Biochemist: Which surface does this minibinder cover on its target, a MoaF-like domain-containing protein from Actinomycetes?

Target: MTGNGFAPPPQNDKIGGPSTTELAGTVIEYTYSTGNRYRMEFDPQTLTFHLLEGSAPPHTVTLPYRARLIRCELYLVTWIVKPGIHVTLLVDLAERLVHVSAMMPPNQWEFFDLGHISVVQLPEESHL

Starting binder: HSRRRRREALRAARRLAEALEEAERRRLSRPELAEVARLARIVIEEFAELNPEFPGAEELRRAILRGAREGDQEAVREVGEDILDIARIL

Predicted structure:
Amino acid sequence: MTGNGFAPPPQNDKIGGPSTTELAGTVIEYTYSTGNRYRMEFDPQTLTFHLLEGSAPPHTVTLPYRARLIRCELYLVTWIVKPGIHVTLLVDLAERLVHVSAMMPPNQWEFFDLGHISVVQLPEESHL
Amino acid sequence: HSRRRRREALRAARRLAEALEEAERRRLSRPELAEVARLARIVIEEFAELNPEFPGAEELRRAILRGAREGDQEAVREVGEDILDIARIL
């Protein structure tokens, strides 16, 4: 049972890898190719997502997330809106891009897009 | 004209959200379920107009209308929430 010509990974191996809260205090604004514009604010345990302009009236939600540092200024971020809606975002602060893959209803349709980051606010420098 | 349709869809999304919150608190009448379905249809149709690659609009429209016709409030609520989430997330 192989998907792409090599053995599948062993079941029950370690899941994940180191996670990070380094995005805490970061704010980004970005726009998808659809024209929908968002603001995302990171706290250590949650992100707050604001639809600023798009297909629905302005809307704000706060959700738990997980993030992993891939390399300097490049983060993998995931969250679940509800069963059946899962969002994965690759946040590239260096290139000012977000890459999104979101599983959506109906029939597990994938939203797959590239957004441009128009605003980056980083947390204030800490002396501690 | 497209600006008027967009404003109509934004109003429909607001009313839909309110109606779905009410549906969590009480049973809606058949006319109320029909109104939810009408609002949901406006939202998903405008979304599909703006996003022609989206494959699910006809399925969602059929599901919300069937739920309303059958008086199936849970189906109407679930499909209505999906429509709102699509419009809000994408």
């Amino acid at each position: 049972m192989t998907g792409n010509g090599f053995a599948p990974p062993p079941q029950n191996d370690k899941i994940g890898g180191p996670s990070t809260t380094e995005l805490a205090g970061t704010v980004i604004e970005y726009t998808y190719s659809t024209g929908n514009r968002y603001r995302m604010e990171f706290d250590p345990q949650t992100l707050t997502f604001h639809l600023l302009e798009g297909s629905a009236p302005p809307h704000t939600v706060t959700l738990p997330y997980r993030a992993r540092l891939i390399r300097c200024e490049l983060y993998l971020v995931t969250w679940i809106v509800k069963p059946g809606i899962h969002v994965t975002l690759l946040v590239d602060l260096a290139e000012r891009l977000v890459h999104v893959s979101a599983m959506m209803p109906p029939n597990q349709w994938e939203f797959f897009d590239l957004g441009h980051i128009s605003v980056v606010q980083l947390p204030e420098e800490s002396h501690l | 004209h497209s600006r008027r349709r967009r404003r109509e869809a934004l109003r429909a999304a607001r009313r839909l959200a309110e109606a779905l919150e009410e549906a969590e608190r009480r049973r809606l009448s058949r006319p109320e379920l029909a109104e939810v379905a009408r609002l949901a249809r406006i939202v998903i149709e405008e979304f599909a107009e703006l996003n022609p690659e989206f494959p699910g609009a006809e399925e969602l429209r059929r599901a919300i209308l069937r739920g309303a016709r059958e008086g199936d409030q849970e189906a109407v609520r679930e499909v209505g929430e999906d429509i709102l989430d699509i419009a809000r997330i994408l």

Structural biologist: It covers a patch of strands, including target Y38, K82, M104 and W109, and the loops around T34, S55 and P106. All structures and effects on binding here are computed, not measured.

Biochemist: How would you classify the binder mutant I86T with L90I?

Structural biologist: Predicted affinity-enhancing, so it becomes the baseline. In helix 4, T86 only grazes target M104 and P105. Terminal I90 keeps backbone hydrogen bonds to target T34 and Y38 but loses N36 and W109. These contacts don't explain the gain.

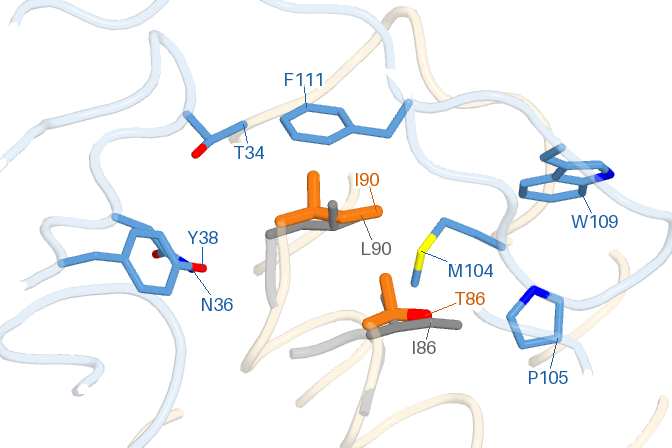
L90I and I86T near target Y38, M104 and F111, with old side chains gray, new ones orange and target residues blue. These views use one predicted model apiece and draw its polar contacts as dashes; a bond that most other predictions lack is treated as absent in the text.

Biochemist: Does L10G, E59Q and R88Q bind more tightly than the baseline?

Structural biologist: No, predicted binding is far weaker, with no reliable placement. Glycine removes helix 1's leucine from target S55–P57 and may loosen the helix. The changes at 59 and 88 also disturb residues that met target N107 and H59.

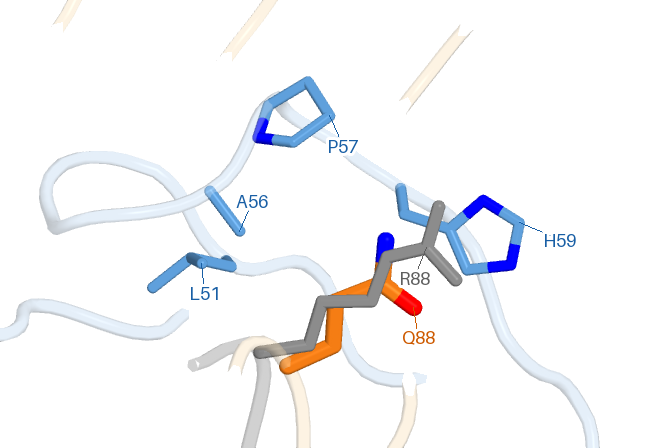
R88Q beside target L51 and H59.

Biochemist: What would you anticipate from L10Y, F54W and G56D?

Structural biologist: A predicted decline. Y10 trades target S55 for P58, W54 still meets target W109, and D56 hydrogen-bonds to target N107. But binder E59 and A87 lose packing contacts, so the larger side chains may displace their neighbors.

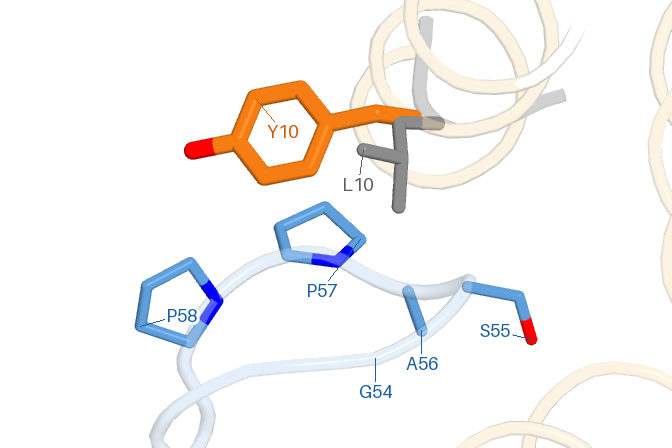
L10Y against target A56, P57 and P58.

Biochemist: How do you class L10I, T86K and I90S?

Structural biologist: Strongly affinity-reducing in the prediction, which finds no dependable pose. Serine removes the hydrocarbon against target M104 and F111, while lysine brings a long, charged chain near M104. Either could hurt, as could branching at 10.

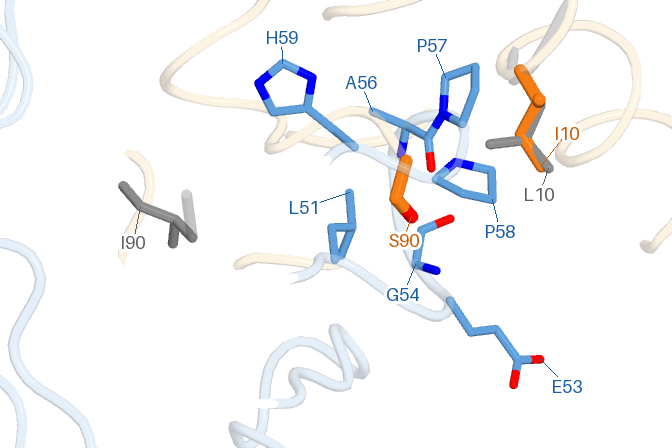
I90S and L10I laid onto the baseline pose, with target L51, A56 and P57.

Biochemist: Is A13G, D85M and R88A a tighter binder?

Structural biologist: No, it is modelled as much weaker, and its position is uncertain. The changes remove side chains that met target P57 and H59, plus D85's salt bridge to target K82.

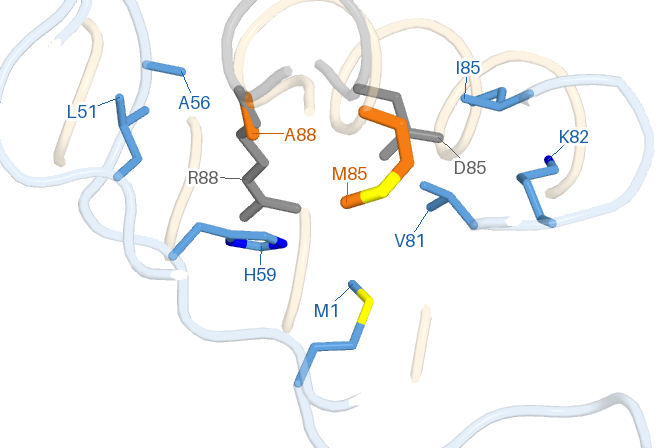
D85M and R88A near target H59, K82 and I85.

Biochemist: What do you expect from L10V, R14A and F54Y?

Structural biologist: Essentially no predicted change, so the baseline stays. V10 still covers target S55–P57, A14 brushes P57 as arginine did, and Y54 keeps an aromatic ring against target W109.

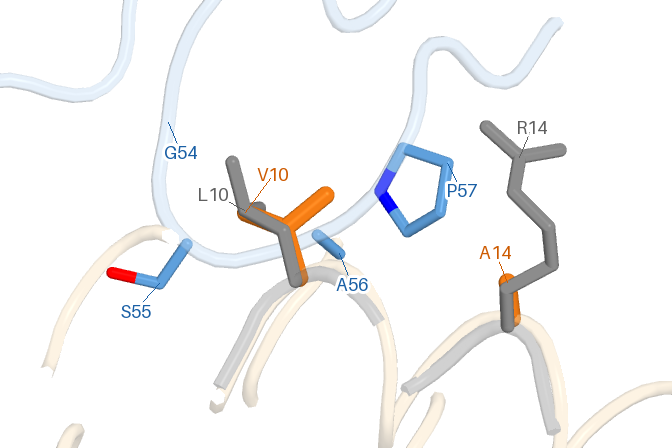
L10V and R14A beside target S55, A56 and P57.

Biochemist: Where does L10H, A87I and I90T fall?

Structural biologist: It is predicted to enhance affinity, and all three carry forward. H10 adds a hydrogen bond to the target G54 backbone. I87 rests against target A56, and its backbone bonds to target N36 and S55. T90 gives up the bond to target Y38 but reaches W109. The new hydrogen bonds plausibly help.

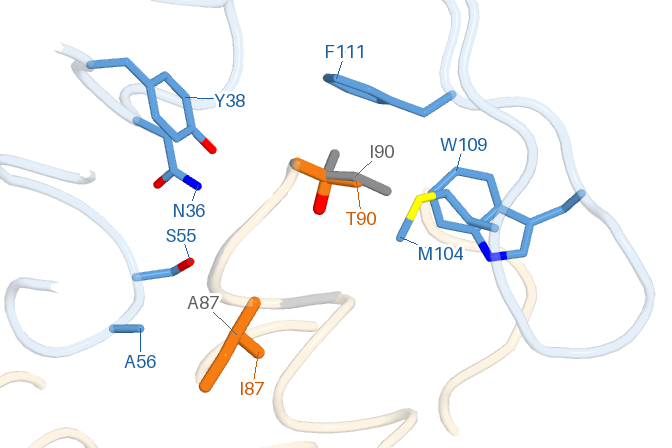
I90T and A87I among target N36, S55, A56 and W109.

Biochemist: Does F47I, R88I and T90I tighten binding?

Structural biologist: Yes, in the model, making it the new baseline. I88 keeps its backbone bond to target Y38 and adds L51 to its contact with H59, probably a good setting for a branched hydrocarbon. Helix 1 gains contacts with target S55, while I47 leaves that residue and I90 loses target M104 and W109. No single change can take the credit.

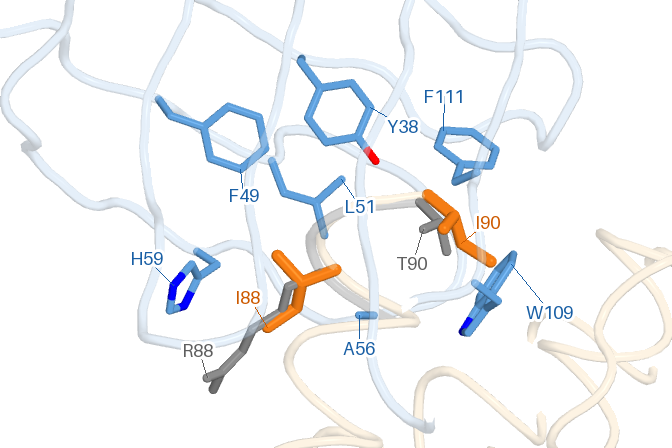
T90I and R88I near target L51, H59 and F111.

Biochemist: And if you tried E59R with I88A?

Structural biologist: A large predicted decline. In helix 3, R59 loses glutamate's hydrogen bond to target N107. A88 keeps its backbone bond but appears too short to reach target L51 and H59.

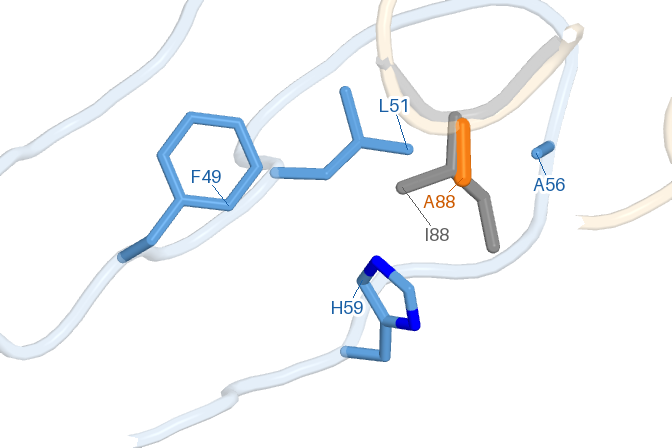
I88A facing target F49, L51 and H59.

Biochemist: What is the classification for A9S, N51V and R69E?

Structural biologist: Affinity-enhancing by prediction, and the baseline takes all three. Where alanine only skimmed target S55, S9 hydrogen-bonds to its backbone. Loop residue V51 touches target F111 as well as W109, and valine likely suits those rings better than polar asparagine. Position 69 has no lasting target contact either way.

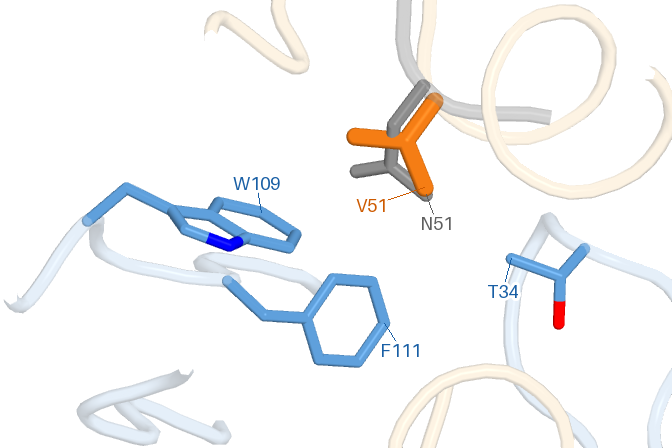
N51V beside target W109 and F111.

Biochemist: Would R6H with F54K bind more tightly?

Structural biologist: No, computed binding is weaker. H6 hydrogen-bonds to target S55 but gives up arginine's packing along G54 and S55. K54 hardly reaches target W109, suggesting that lysine substitutes poorly for a ring.

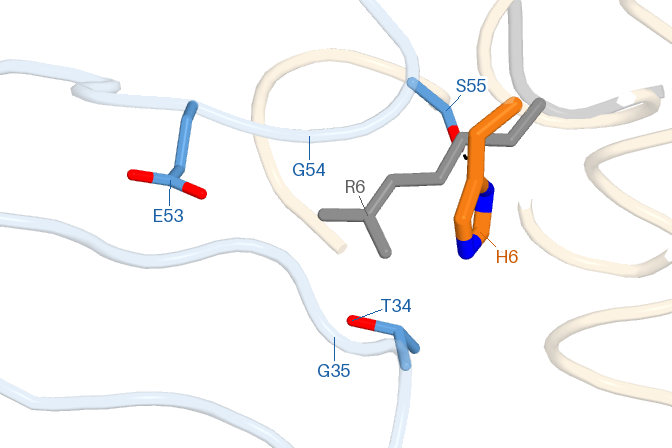
R6H near target G54 and S55.

Biochemist: What outcome do you foresee for S9E, D82E and I90E?

Structural biologist: A steep predicted decline, without a trustworthy pose. E90 would bring charge to where isoleucine met target F111. The other glutamates lengthen side chains that bonded to target S55 and K82, possibly spoiling their fit.

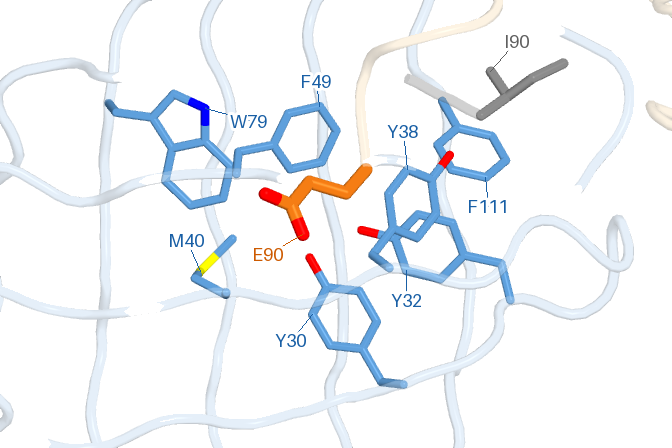
I90E laid onto the baseline pose, among target Y32, Y38 and F111.

Biochemist: How would you class E46D, L50M and D82E?

Structural biologist: Sharply affinity-reducing, as modelled. In helix 2, D46 keeps its hydrogen bond to target S55 but loses the packing, while M50 reaches S55 as well as T34. E82 loses the salt bridge to target K82 despite retaining its charge, so length seems to matter. Binder I88 also parts from target F49 and L51.

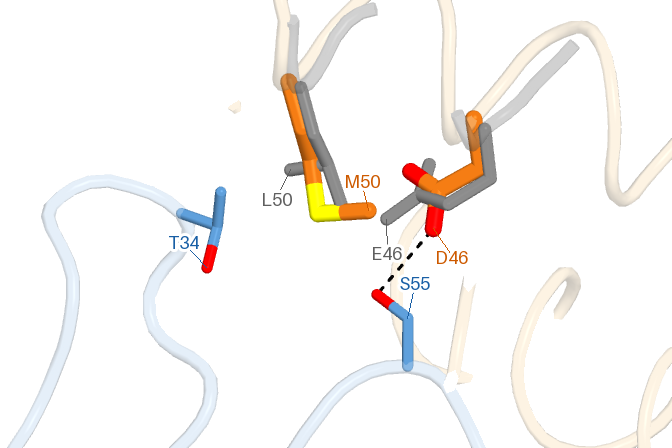
L50M and E46D beside target T34 and S55.

Biochemist: Is binding tighter with L50F and E59R?

Structural biologist: No, it is predicted to weaken. F50 still meets target T34, but its neighbor V51 loses target F111. R59 again lacks the bond to target N107. The milder drop here hints that I88A contributed to the earlier one, though the baselines differ.

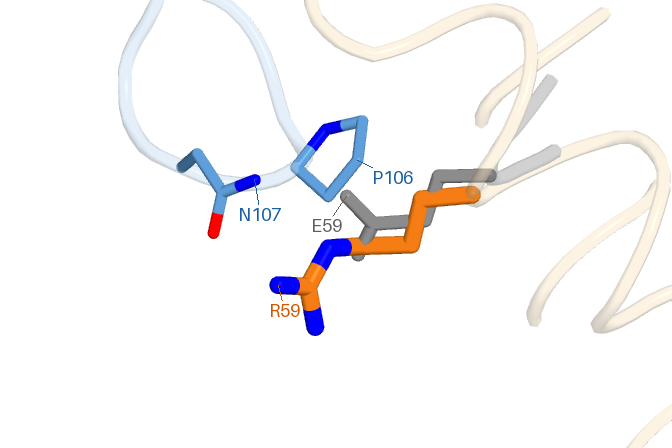
E59R near target P106 and N107.

Biochemist: What would D85N with I89M do?

Structural biologist: Essentially nothing to predicted binding, and neither is kept. M89 holds target Y38, V81 and M104, trading I85 for F49. The salt bridges from binder 82 and 85 to target K82 disappear, so either they are dispensable here or methionine compensates.

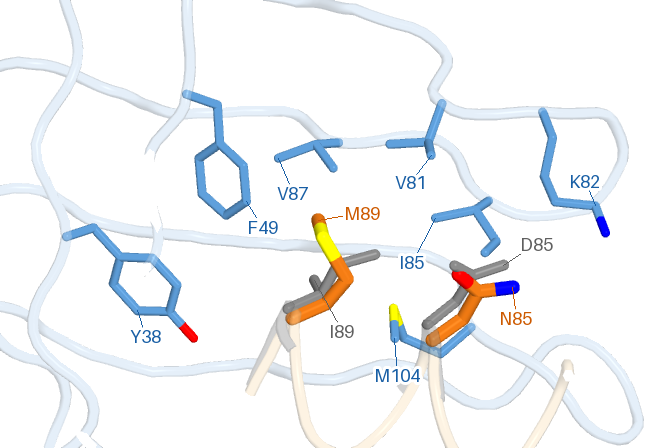
I89M and D85N among target F49, V81, K82 and M104.

Biochemist: Which class fits S9E, I87L and I90M?

Structural biologist: Predicted affinity-reducing, by a wide margin. L87 and M90 preserve their predecessors' contacts. E9 loses the bond to target S55, however, and binder R6 and H10 lose contacts there too. Glutamate may be too large for that spot.

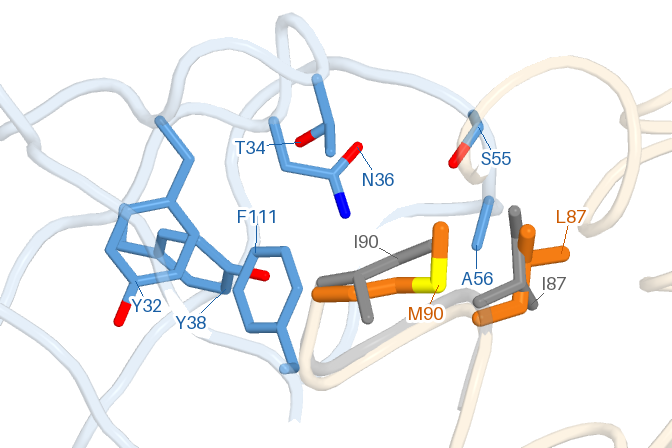
I90M and I87L near target N36, A56 and F111.

Biochemist: Does R14F, D85Q and I90S bind more tightly?

Structural biologist: No, expected binding is far weaker. F14 still meets target P57, and S90 still meets T34 and F111. Q85 loses the salt bridge to target K82, but the N85 mutant tolerated that, so the contacts don't fully explain this drop.

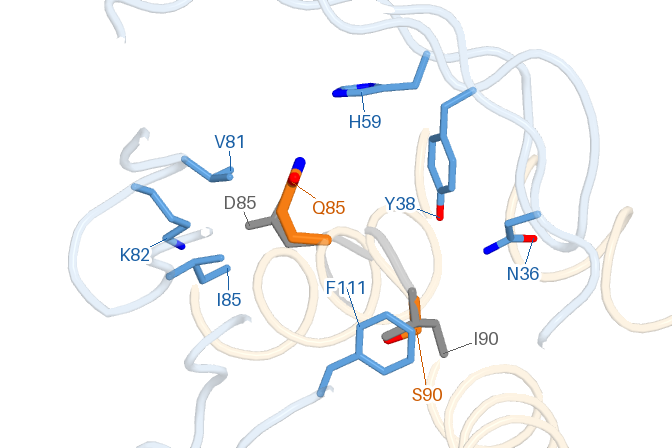
I90S and D85Q near target K82, I85 and F111.

Biochemist: What do you anticipate for S9H with P55Y?

Structural biologist: A decline in predicted binding. H9 loses serine's hydrogen bond to target S55, and binder R6 and H10 again lose contacts, consistent with crowding. In the binder loop, Y55 gives up proline's contact with target W109.

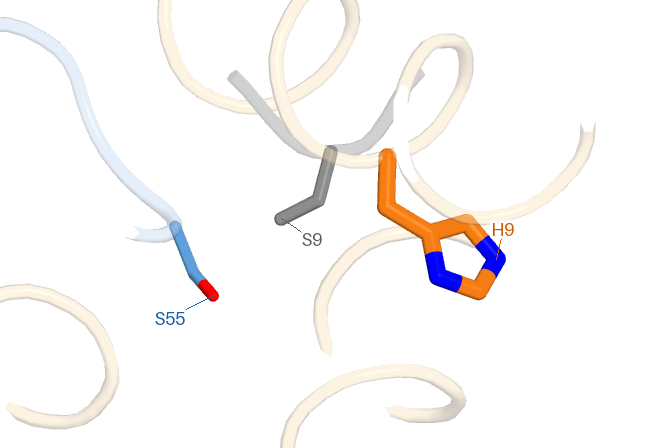
S9H beside target S55.

Biochemist: Which design comes out best overall?

Structural biologist: The baseline carrying A9S, L10H, F47I, N51V, R69E, I86T, A87I, R88I and L90I. It has a confidently modelled interface and is predicted to bind far better than the start.

Final binder: HSRRRRRESHRAARRLAEALEEAERRRLSRPELAEVARLARIVIEEIAELVPEFPGAEELRRAILRGAEEGDQEAVREVGEDILDTIIII

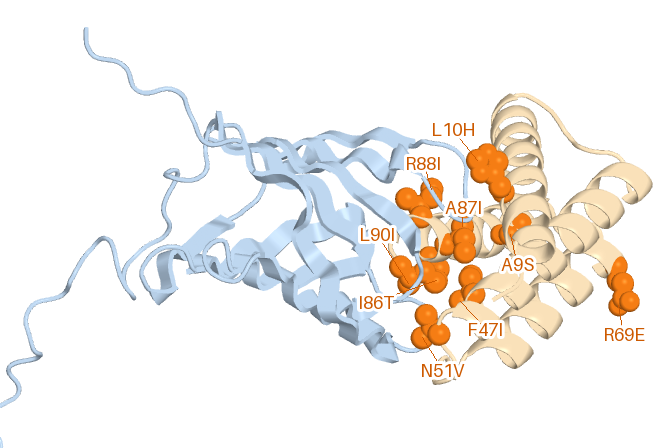
The final complex, target pale blue and binder pale orange, with side chains that differ from the start as orange spheres.

Biochemist: So what does this target want from a binder?

Structural biologist: The predictions favor a binder whose residues 87–90 make backbone hydrogen bonds to target T34, N36 and Y38. Isoleucine suits all four positions, notably 88 against target F49, L51 and H59. Methionine appears tolerated at 89, and threonine at 90.

Along the target's G54–P57 loop, they favor a small hydrogen-bond donor at binder 9 and histidine at 10. Against target W109 and F111, they favor valine at 51, with an aromatic at 54 and proline at 55 on W109. Binder E59 pairs with target N107, and D82 with target K82.

Since the changes came in groups, the warnings are inferences: avoid bulk at binder 9, arginine at 59, glutamate at 82, alanine at 88, and serine or glutamate at 90.